# Substitutions in a minibinder against a Bacillaceae DUF3231 family protein

The target is a DUF3231 family protein from Bacillaceae, possibly a single domain of it: MSNPFEAVWNTLKTLVDKEPKSPLHVGEVMSIWTYLAMIDEAIRYEEVGLNTTTDNEVKELLIDAKKICESQSQRLSDFMNLIS

The starting design is a 94-residue minibinder: GRKRRDDDDDDEDDDREEAVEALEEVFGPDVREDLERVRELLFEVYRRSSKKDGNNPRTRRLIRRLMEILQKLAEAEEVARDPAYDLIERQMER

The two are predicted to dock like this:
Amino acid sequence: MSNPFEAVWNTLKTLVDKEPKSPLHVGEVMSIWTYLAMIDEAIRYEEVGLNTTTDNEVKELLIDAKKICESQSQRLSDFMNLIS
Amino acid sequence: GRKRRDDDDDDEDDDREEAVEALEEVFGPDVREDLERVRELLFEVYRRSSKKDGNNPRTRRLIRRLMEILQKLAEAEEVARDPAYDLIERQMER
């Protein structure tokens, strides 16, 4: 269906090939890294929740939430690594 | 200000605008919808855990913390999606 993350990958490749330095300001880069750190922390808390609950329906909800968070973390982390 | 090539740093400003537009494309509606979905899932976890494991205050505290983190992520995503870049840029200009 839509591939918004592939559009980012294509744009990122153009920026990296053109110049290795990121055109974003350092503060903007640090803010995005803070965003990624928060989603990684959410993943840790979702894991703790999985170990805390004995309700299988709750476990399934936490697994679904963690899966989405991990996908976001991976995509943005790859983006940040390519522009670093 | 000009600093790059003897006062020809307009190229850096153009590169910056393109990078910001690319970042806006990354934080499109699909990303925001995914984060909203996560928040809904975690809120349902809180609700169900209260009914079946409601004696476990650690579960409630952990879920509330996750929702706080997701709210912060939604704010950052909202900024990146549209006029949010203006807020980020304003904070960096200080």
């Amino acid at each position: 269906m839509s591939n918004p993350f592939e559009a980012v990958w294509n744009t990122l490749k153009t920026l990296v090939d053109k110049e290795p330095k990121s055109p974003l300001h350092v503060g903007e880069v640090m803010s995005i890294w803070t965003y990624l750190a928060m989603i990684d922390e959410a993943i840790r808390y979702e894991e703790v929740g999985l170990n805390t609950t004995t309700d299988n329906e709750v476990k399934e909800l936490l697994i679904d939430a963690k899966k989405i968070c991990e996908s976001q973390s991976q995509r943005l982390s790859d983006f940040m690594n390519l522009i670093s | 200000g000009r600093k790059r090539r003897d006062d020809d740093d307009d190229d850096e400003d153009d590169d910056r605008e393109e990078a910001v537009e690319a970042l806006e494309e990354v934080f499109g509606p699909d990303v925001r919808e995914d984060l909203e979905r996560v928040r809904e899932l975690l809120f349902e976890v809180y609700r169900r855990s209260s009914k079946k494991d409601g004696n476990n205050p650690r579960t409630r505290r952990l879920i509330r913390r996750l929702m706080e983190i997701l709210q912060k992520l939604a704010e950052a995503e909202e900024v990146a999606r549209d006029p949010a870049y203006d807020l980020i840029e304003r904070q960096m200009e200080r």

The site is a mostly helical surface where nonpolar target residues such as Y35, M38, Y45, L61 and F79 lie alongside acidic ones such as E28, E41, E57 and D64. The binder meets it with three helices. Every structure and outcome here comes from prediction, and no binding has been measured.

## Nonpolar contacts and their neighbors

The first candidate makes two substitutions in binder helix 2, R37->K and V45->I. R37 rests against target I68, and V45 sits among target V58, L61 and L62. The pair is computed to be strongly unfavorable relative to the starting design. No reliable placement emerges, so there are no new contacts to read. Isoleucine may crowd a snug spot, or lysine may cover I68 less well, but these changes are not tested separately.

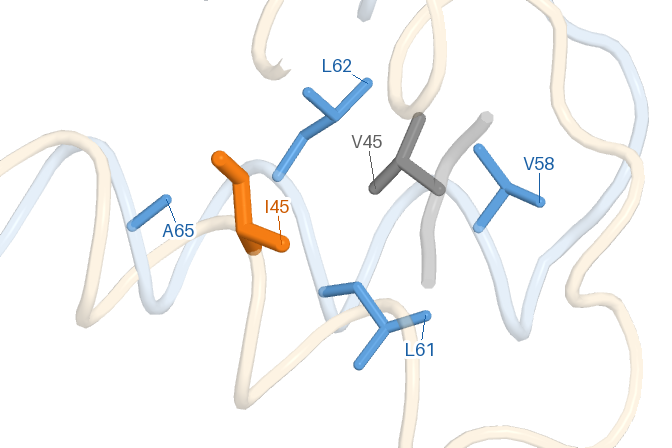
V45->I, overlaid on the earlier pose near target V58, L61, L62 and A65, with the old side chain gray, the new one orange and the target's residues blue. Only one of the repeated predictions is pictured each time, with dashes for its possible hydrogen bonds; the text counts only contacts that most of the models share.

Next comes L73->M in helix 3, where the leucine lies against target Y35, M38 and I39. This is predicted to be harmless, with no real gain either, so the starting design stays. Methionine reaches the same residues, probably because it offers similar nonpolar bulk on a more flexible side chain.

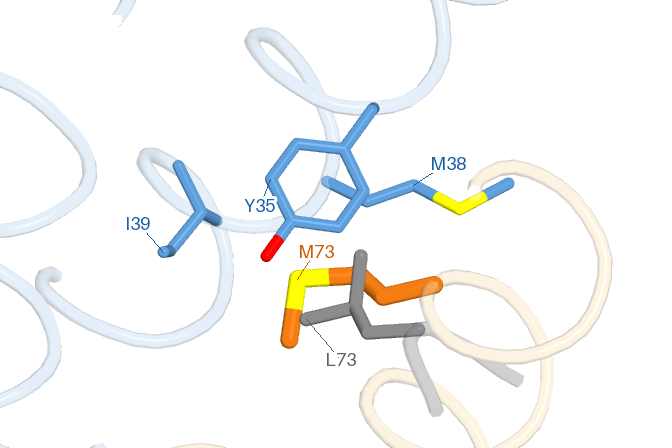
L73->M beside target Y35, M38 and I39.

Also in helix 3, T59->A is combined with I69->R. T59 has no consistent partner, while I69 nestles among target M38, E41, A42 and Y45. The candidate comes out far behind in the prediction, and its position on the target is uncertain. Although target E41 offers an opposite charge, arginine would have to fit into largely nonpolar surroundings. That makes it the likelier cause, without clearing T59->A.

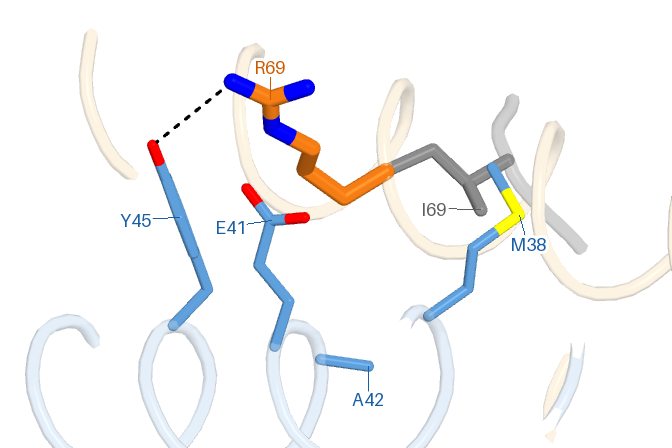
I69->R with target M38, E41, A42 and Y45.

Another candidate pairs L23->E in helix 1 with V38->I in helix 2. L23 touches target I32 and F79, and V38 touches target A65, I68 and C69. It underperforms in silico by a wide margin, again without a dependable binding geometry. Burying a carboxylate against nonpolar groups is usually costly, though the larger side chain at binder position 38 could contribute too.

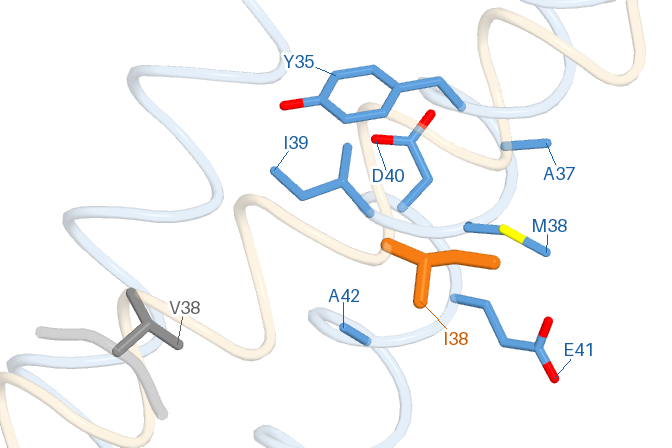
V38->I, overlaid on the earlier pose, with target residues including Y35, M38, I39 and A42.

L62->K changes a helix 3 leucine that leans on target Y45 and V48. The substitution is predicted to destabilize the complex. Lysine keeps V48 but loses Y45, and the binder shifts, breaking the salt bridge from its R16 to target E28. A slender, charged side chain probably covers the aromatic ring less well than leucine does.

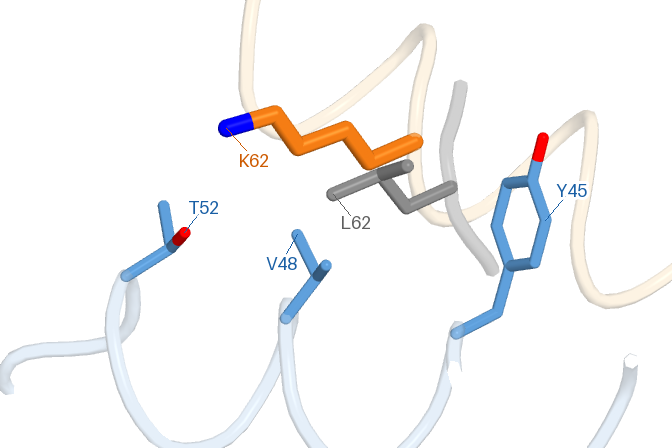
L62->K near target Y45, V48 and T52.

E18->R and V38->K are then tried together. E18, in helix 1, has no regular target contact, while V38 lies on target A65, I68 and C69. The combination is computed to be unfavorable. R18 reaches target L82, and K38 trades target A65 for a hydrogen bond to target Q72. The binder moves and again loses its salt bridge to target E28. The new contacts may not repay the cost of putting a charge on a nonpolar patch.

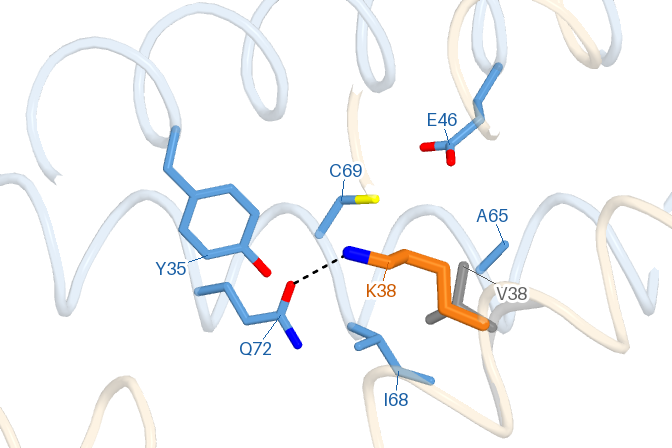
V38->K with target residues including A65, I68, C69 and Q72.

## Helices 2 and 3, around target D64, V58, Y35 and Y45

The next candidate, still built on the starting design, carries L41->R in helix 2 and A76->I in helix 3. L41 contacts target D64 and A65, and A76 contacts target Y35. It outperforms the start in silico and becomes the best design so far, so both substitutions carry forward. In a shifted pose, R41 lies along target L61 and forms a salt bridge with target D64, while I76 spans target S31 and Y35. Both matching the acid and adding bulk by the tyrosine make chemical sense, but neither can claim the gain alone.

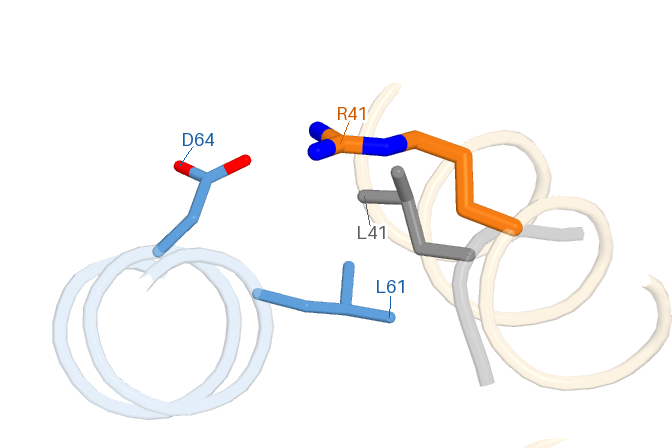
L41->R beside target L61 and D64, with the old binder overlaid on the new pose.

S49->F puts an aromatic ring at a helix 2 position with no lasting target contact. It is predicted to be harmful relative to the best design so far. The ring does reach target V58, but the binder repositions and its V26 loses a backbone hydrogen bond to target Q72. Making room for the ring may disturb the fit elsewhere.

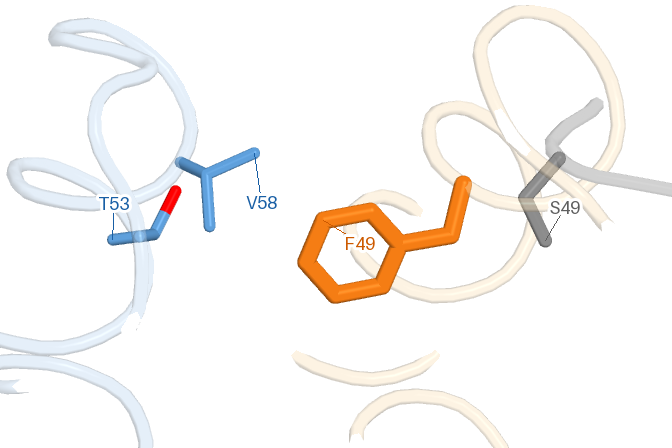
S49->F near target T53 and V58.

L42->G and L73->G replace leucines in helices 2 and 3. L42 touches target L61, and L73 touches target Y35, M38 and I39. The pair is predicted to destabilize the complex severely. G42 only grazes L61, and G73 hardly reaches Y35. Glycine removes nonpolar packing and tends to weaken helices, so either effect, at either position, could be responsible.

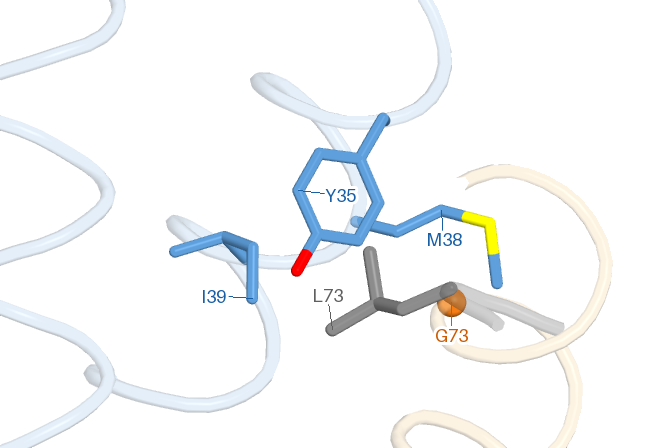
L73->G with target Y35, M38 and I39.

L66->F enlarges a helix 3 residue that now rests on target A42 and E46. It comes out about level in the prediction and is not kept. The ring contacts target Y45, E46, L62 and A65, while binder L62 loses target V48 and binder I69 loses target M38. The gains and losses plausibly cancel.

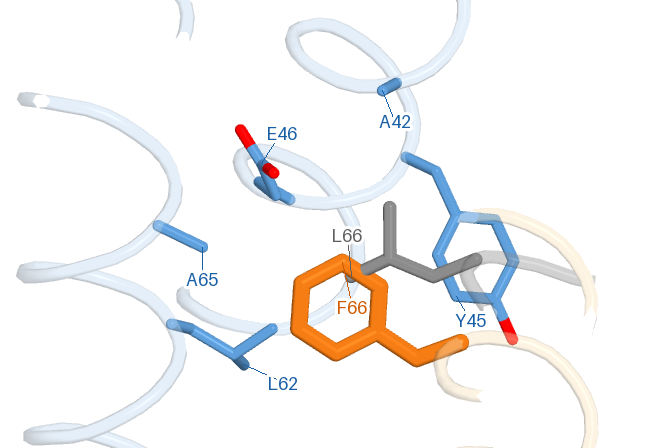
L66->F among target A42, Y45, E46, L62 and A65.

## Helix 1 and helix 3, around target F79 and E28

In helix 1, A22->N accompanies V26->A. A22 touches target F79, while V26 lies against target R75 and L76 and makes a backbone hydrogen bond to target Q72. The pair is computed to be favorable, and both substitutions join the best design so far. N22 contacts target F79 and L82, and the A26 backbone bonds to both Q72 and R75. Binder E77 and A80 also pick up contacts around target Y35, S31 and I32. A smaller residue at position 26 may let the helix settle closer, though its share cannot be separated from that of N22.

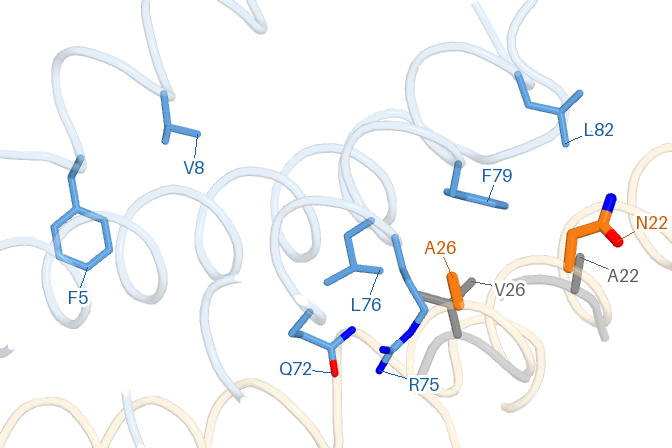
V26->A and A22->N with target residues including Q72, R75, L76, F79 and L82.

P83->N replaces a helix 3 proline that sits against target E28. This is predicted to stabilize the complex and is carried forward too. Asparagine keeps that contact and adds a hydrogen bond to target S31. The binder shifts, with its A19 moving from target P23 and L24 to target F79, and its R16 giving up the salt bridge to target E28. The gain may come from the new bond, from restoring the backbone NH that proline lacks, or both.

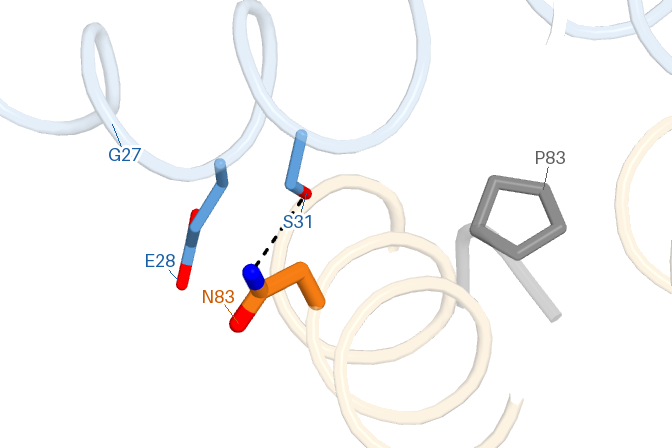
P83->N near target G27, E28 and S31, with the old binder overlaid on the new pose.

I69->L and D86->R both alter helix 3. I69 contacts target M38, E41, A42 and Y45, while D86 sits close to the like charge of target E28. The candidate underperforms the best design so far in silico. L69 retains only A42 and Y45, and R86 scarcely meets E28, forming no salt bridge. Leucine's different branching may fit less well, with the charge reversal offering little in return.

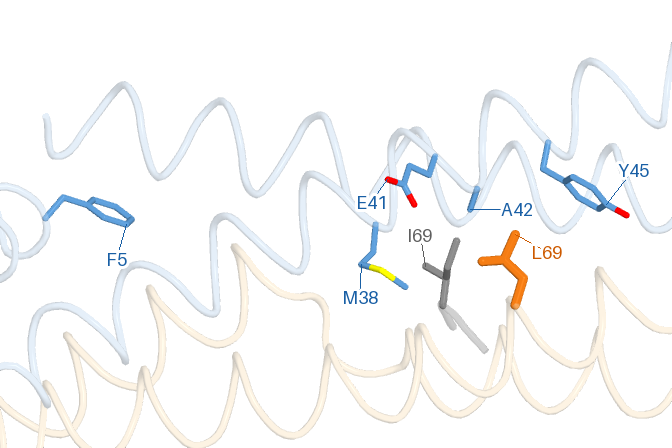
I69->L with target residues including M38, E41, A42 and Y45.

A19->M in helix 1 is paired with Q91->L in helix 3. A19 touches target F79, and Q91 lies against target H25 and I83, hydrogen bonding to H25 and to the I83 backbone. This candidate comes out behind in the prediction. Both new side chains contact I83, but the glutamine's bonds are gone, as is the contact from position 19 to F79. Either loss could matter.

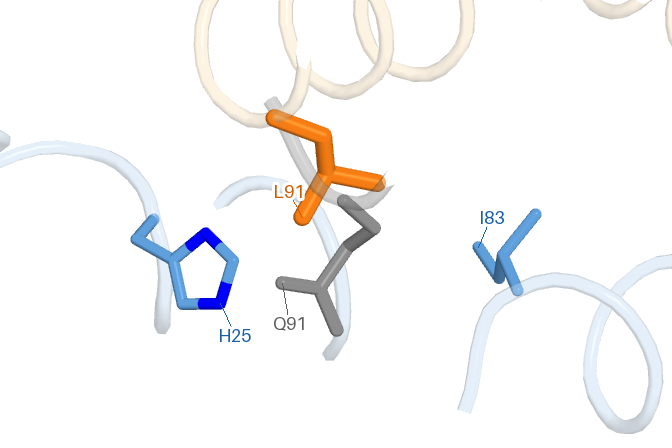
Q91->L beside target H25 and I83.

A19->M is also tested alone, again replacing the alanine next to target F79. It is computed to be unfavorable. Methionine only brushes F79, and binder E18 loses target L82, suggesting that a long side chain does not suit this spot. Since this substitution is a setback by itself, the previous candidate says little about Q91->L.

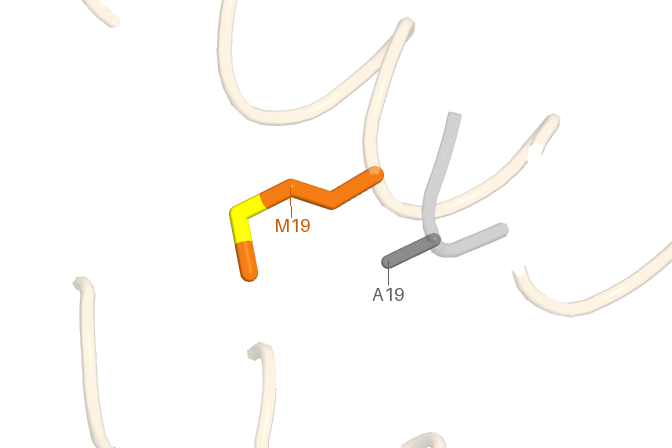
A19->M, with the old binder overlaid on the new pose and no target residue close enough to be drawn.

Another candidate combines A19->M with I76->G. A19 borders target F79, and I76 now covers target Y35 and M38. The pair is predicted to be harmful. M19 meets target I83 instead, and G76 makes only marginal contact with Y35. Lost packing is a plausible cost, but the methionine could account for the outcome without it.

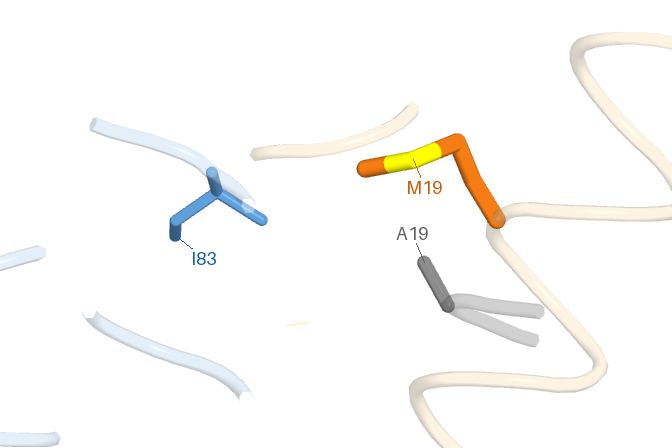
A19->M near target I83, with the old binder overlaid on the new pose.

I63->L and N83->D are tried together in helix 3. I63 only skims target V58, while N83 contacts target E28 and hydrogen bonds to target S31. The candidate underperforms in silico. L63 makes fuller contact with V58, and D83 keeps the bond to S31 but places a negative charge beside E28. Repulsion is a reasonable explanation, although the aspartate is not tested alone.

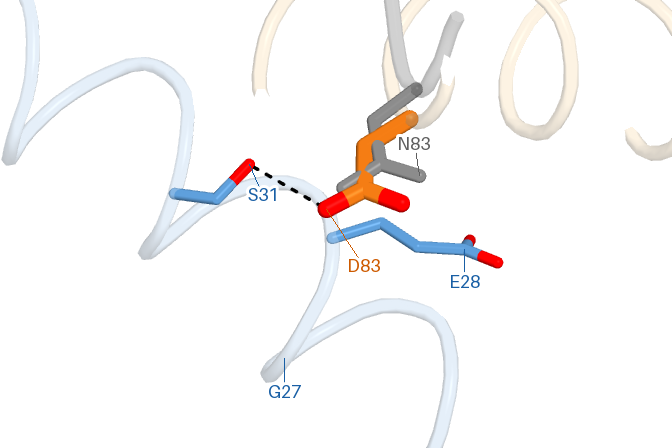
N83->D near target G27, E28 and S31.

## The whole interface

The best design overall carries A22->N, V26->A, L41->R, A76->I and P83->N. It comes out far ahead of the start in the prediction, with a confidently modelled interface.

Its sequence is: GRKRRDDDDDDEDDDREEAVENLEEAFGPDVREDLERVRERLFEVYRRSSKKDGNNPRTRRLIRRLMEILQKLAEIEEVARDNAYDLIERQMER

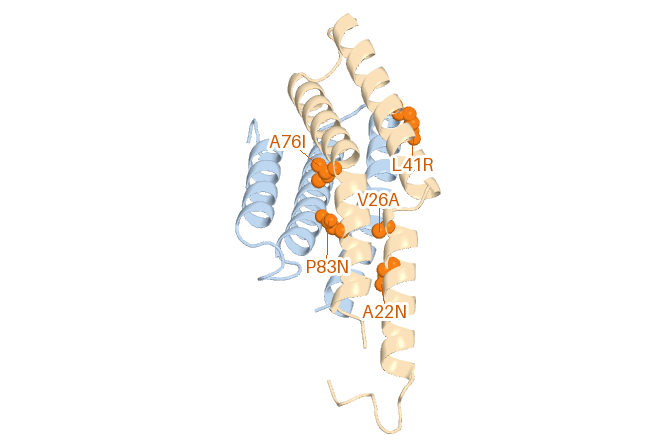
The final complex, with the target pale blue, the binder pale orange and the side chains that differ from the start as orange spheres.

The predictions favor a nonpolar core from binder L62, L66, I69, L73 and I76, covering the target from Y35 to V48. Methionine is tolerated at binder position 73 and phenylalanine at 66, without benefit. Binder V38, L42 and V45 cover target A65, L61 and V58, while binder A19, L23, L87 and I88 gather around target F79.

Around this core, the predictions favor polar groups matched to a partner: a neutral asparagine at binder position 83 for target S31 and, as part of a pair of substitutions, arginine at 41 for target D64. The modelled interface also joins binder R48 to target E57, binder R90 to target E28 and binder Q91 to target H25. Alanine at binder positions 19 and 26 appears to suit the approach of helix 1.

The clearest things to avoid in these predictions are lysine at binder position 62, phenylalanine at 49 and methionine at 19, each tested alone. Paired substitutions also caution against charges at binder positions 23, 38 and 69, glycine in place of the packing leucines, and an acid at 83 beside target E28.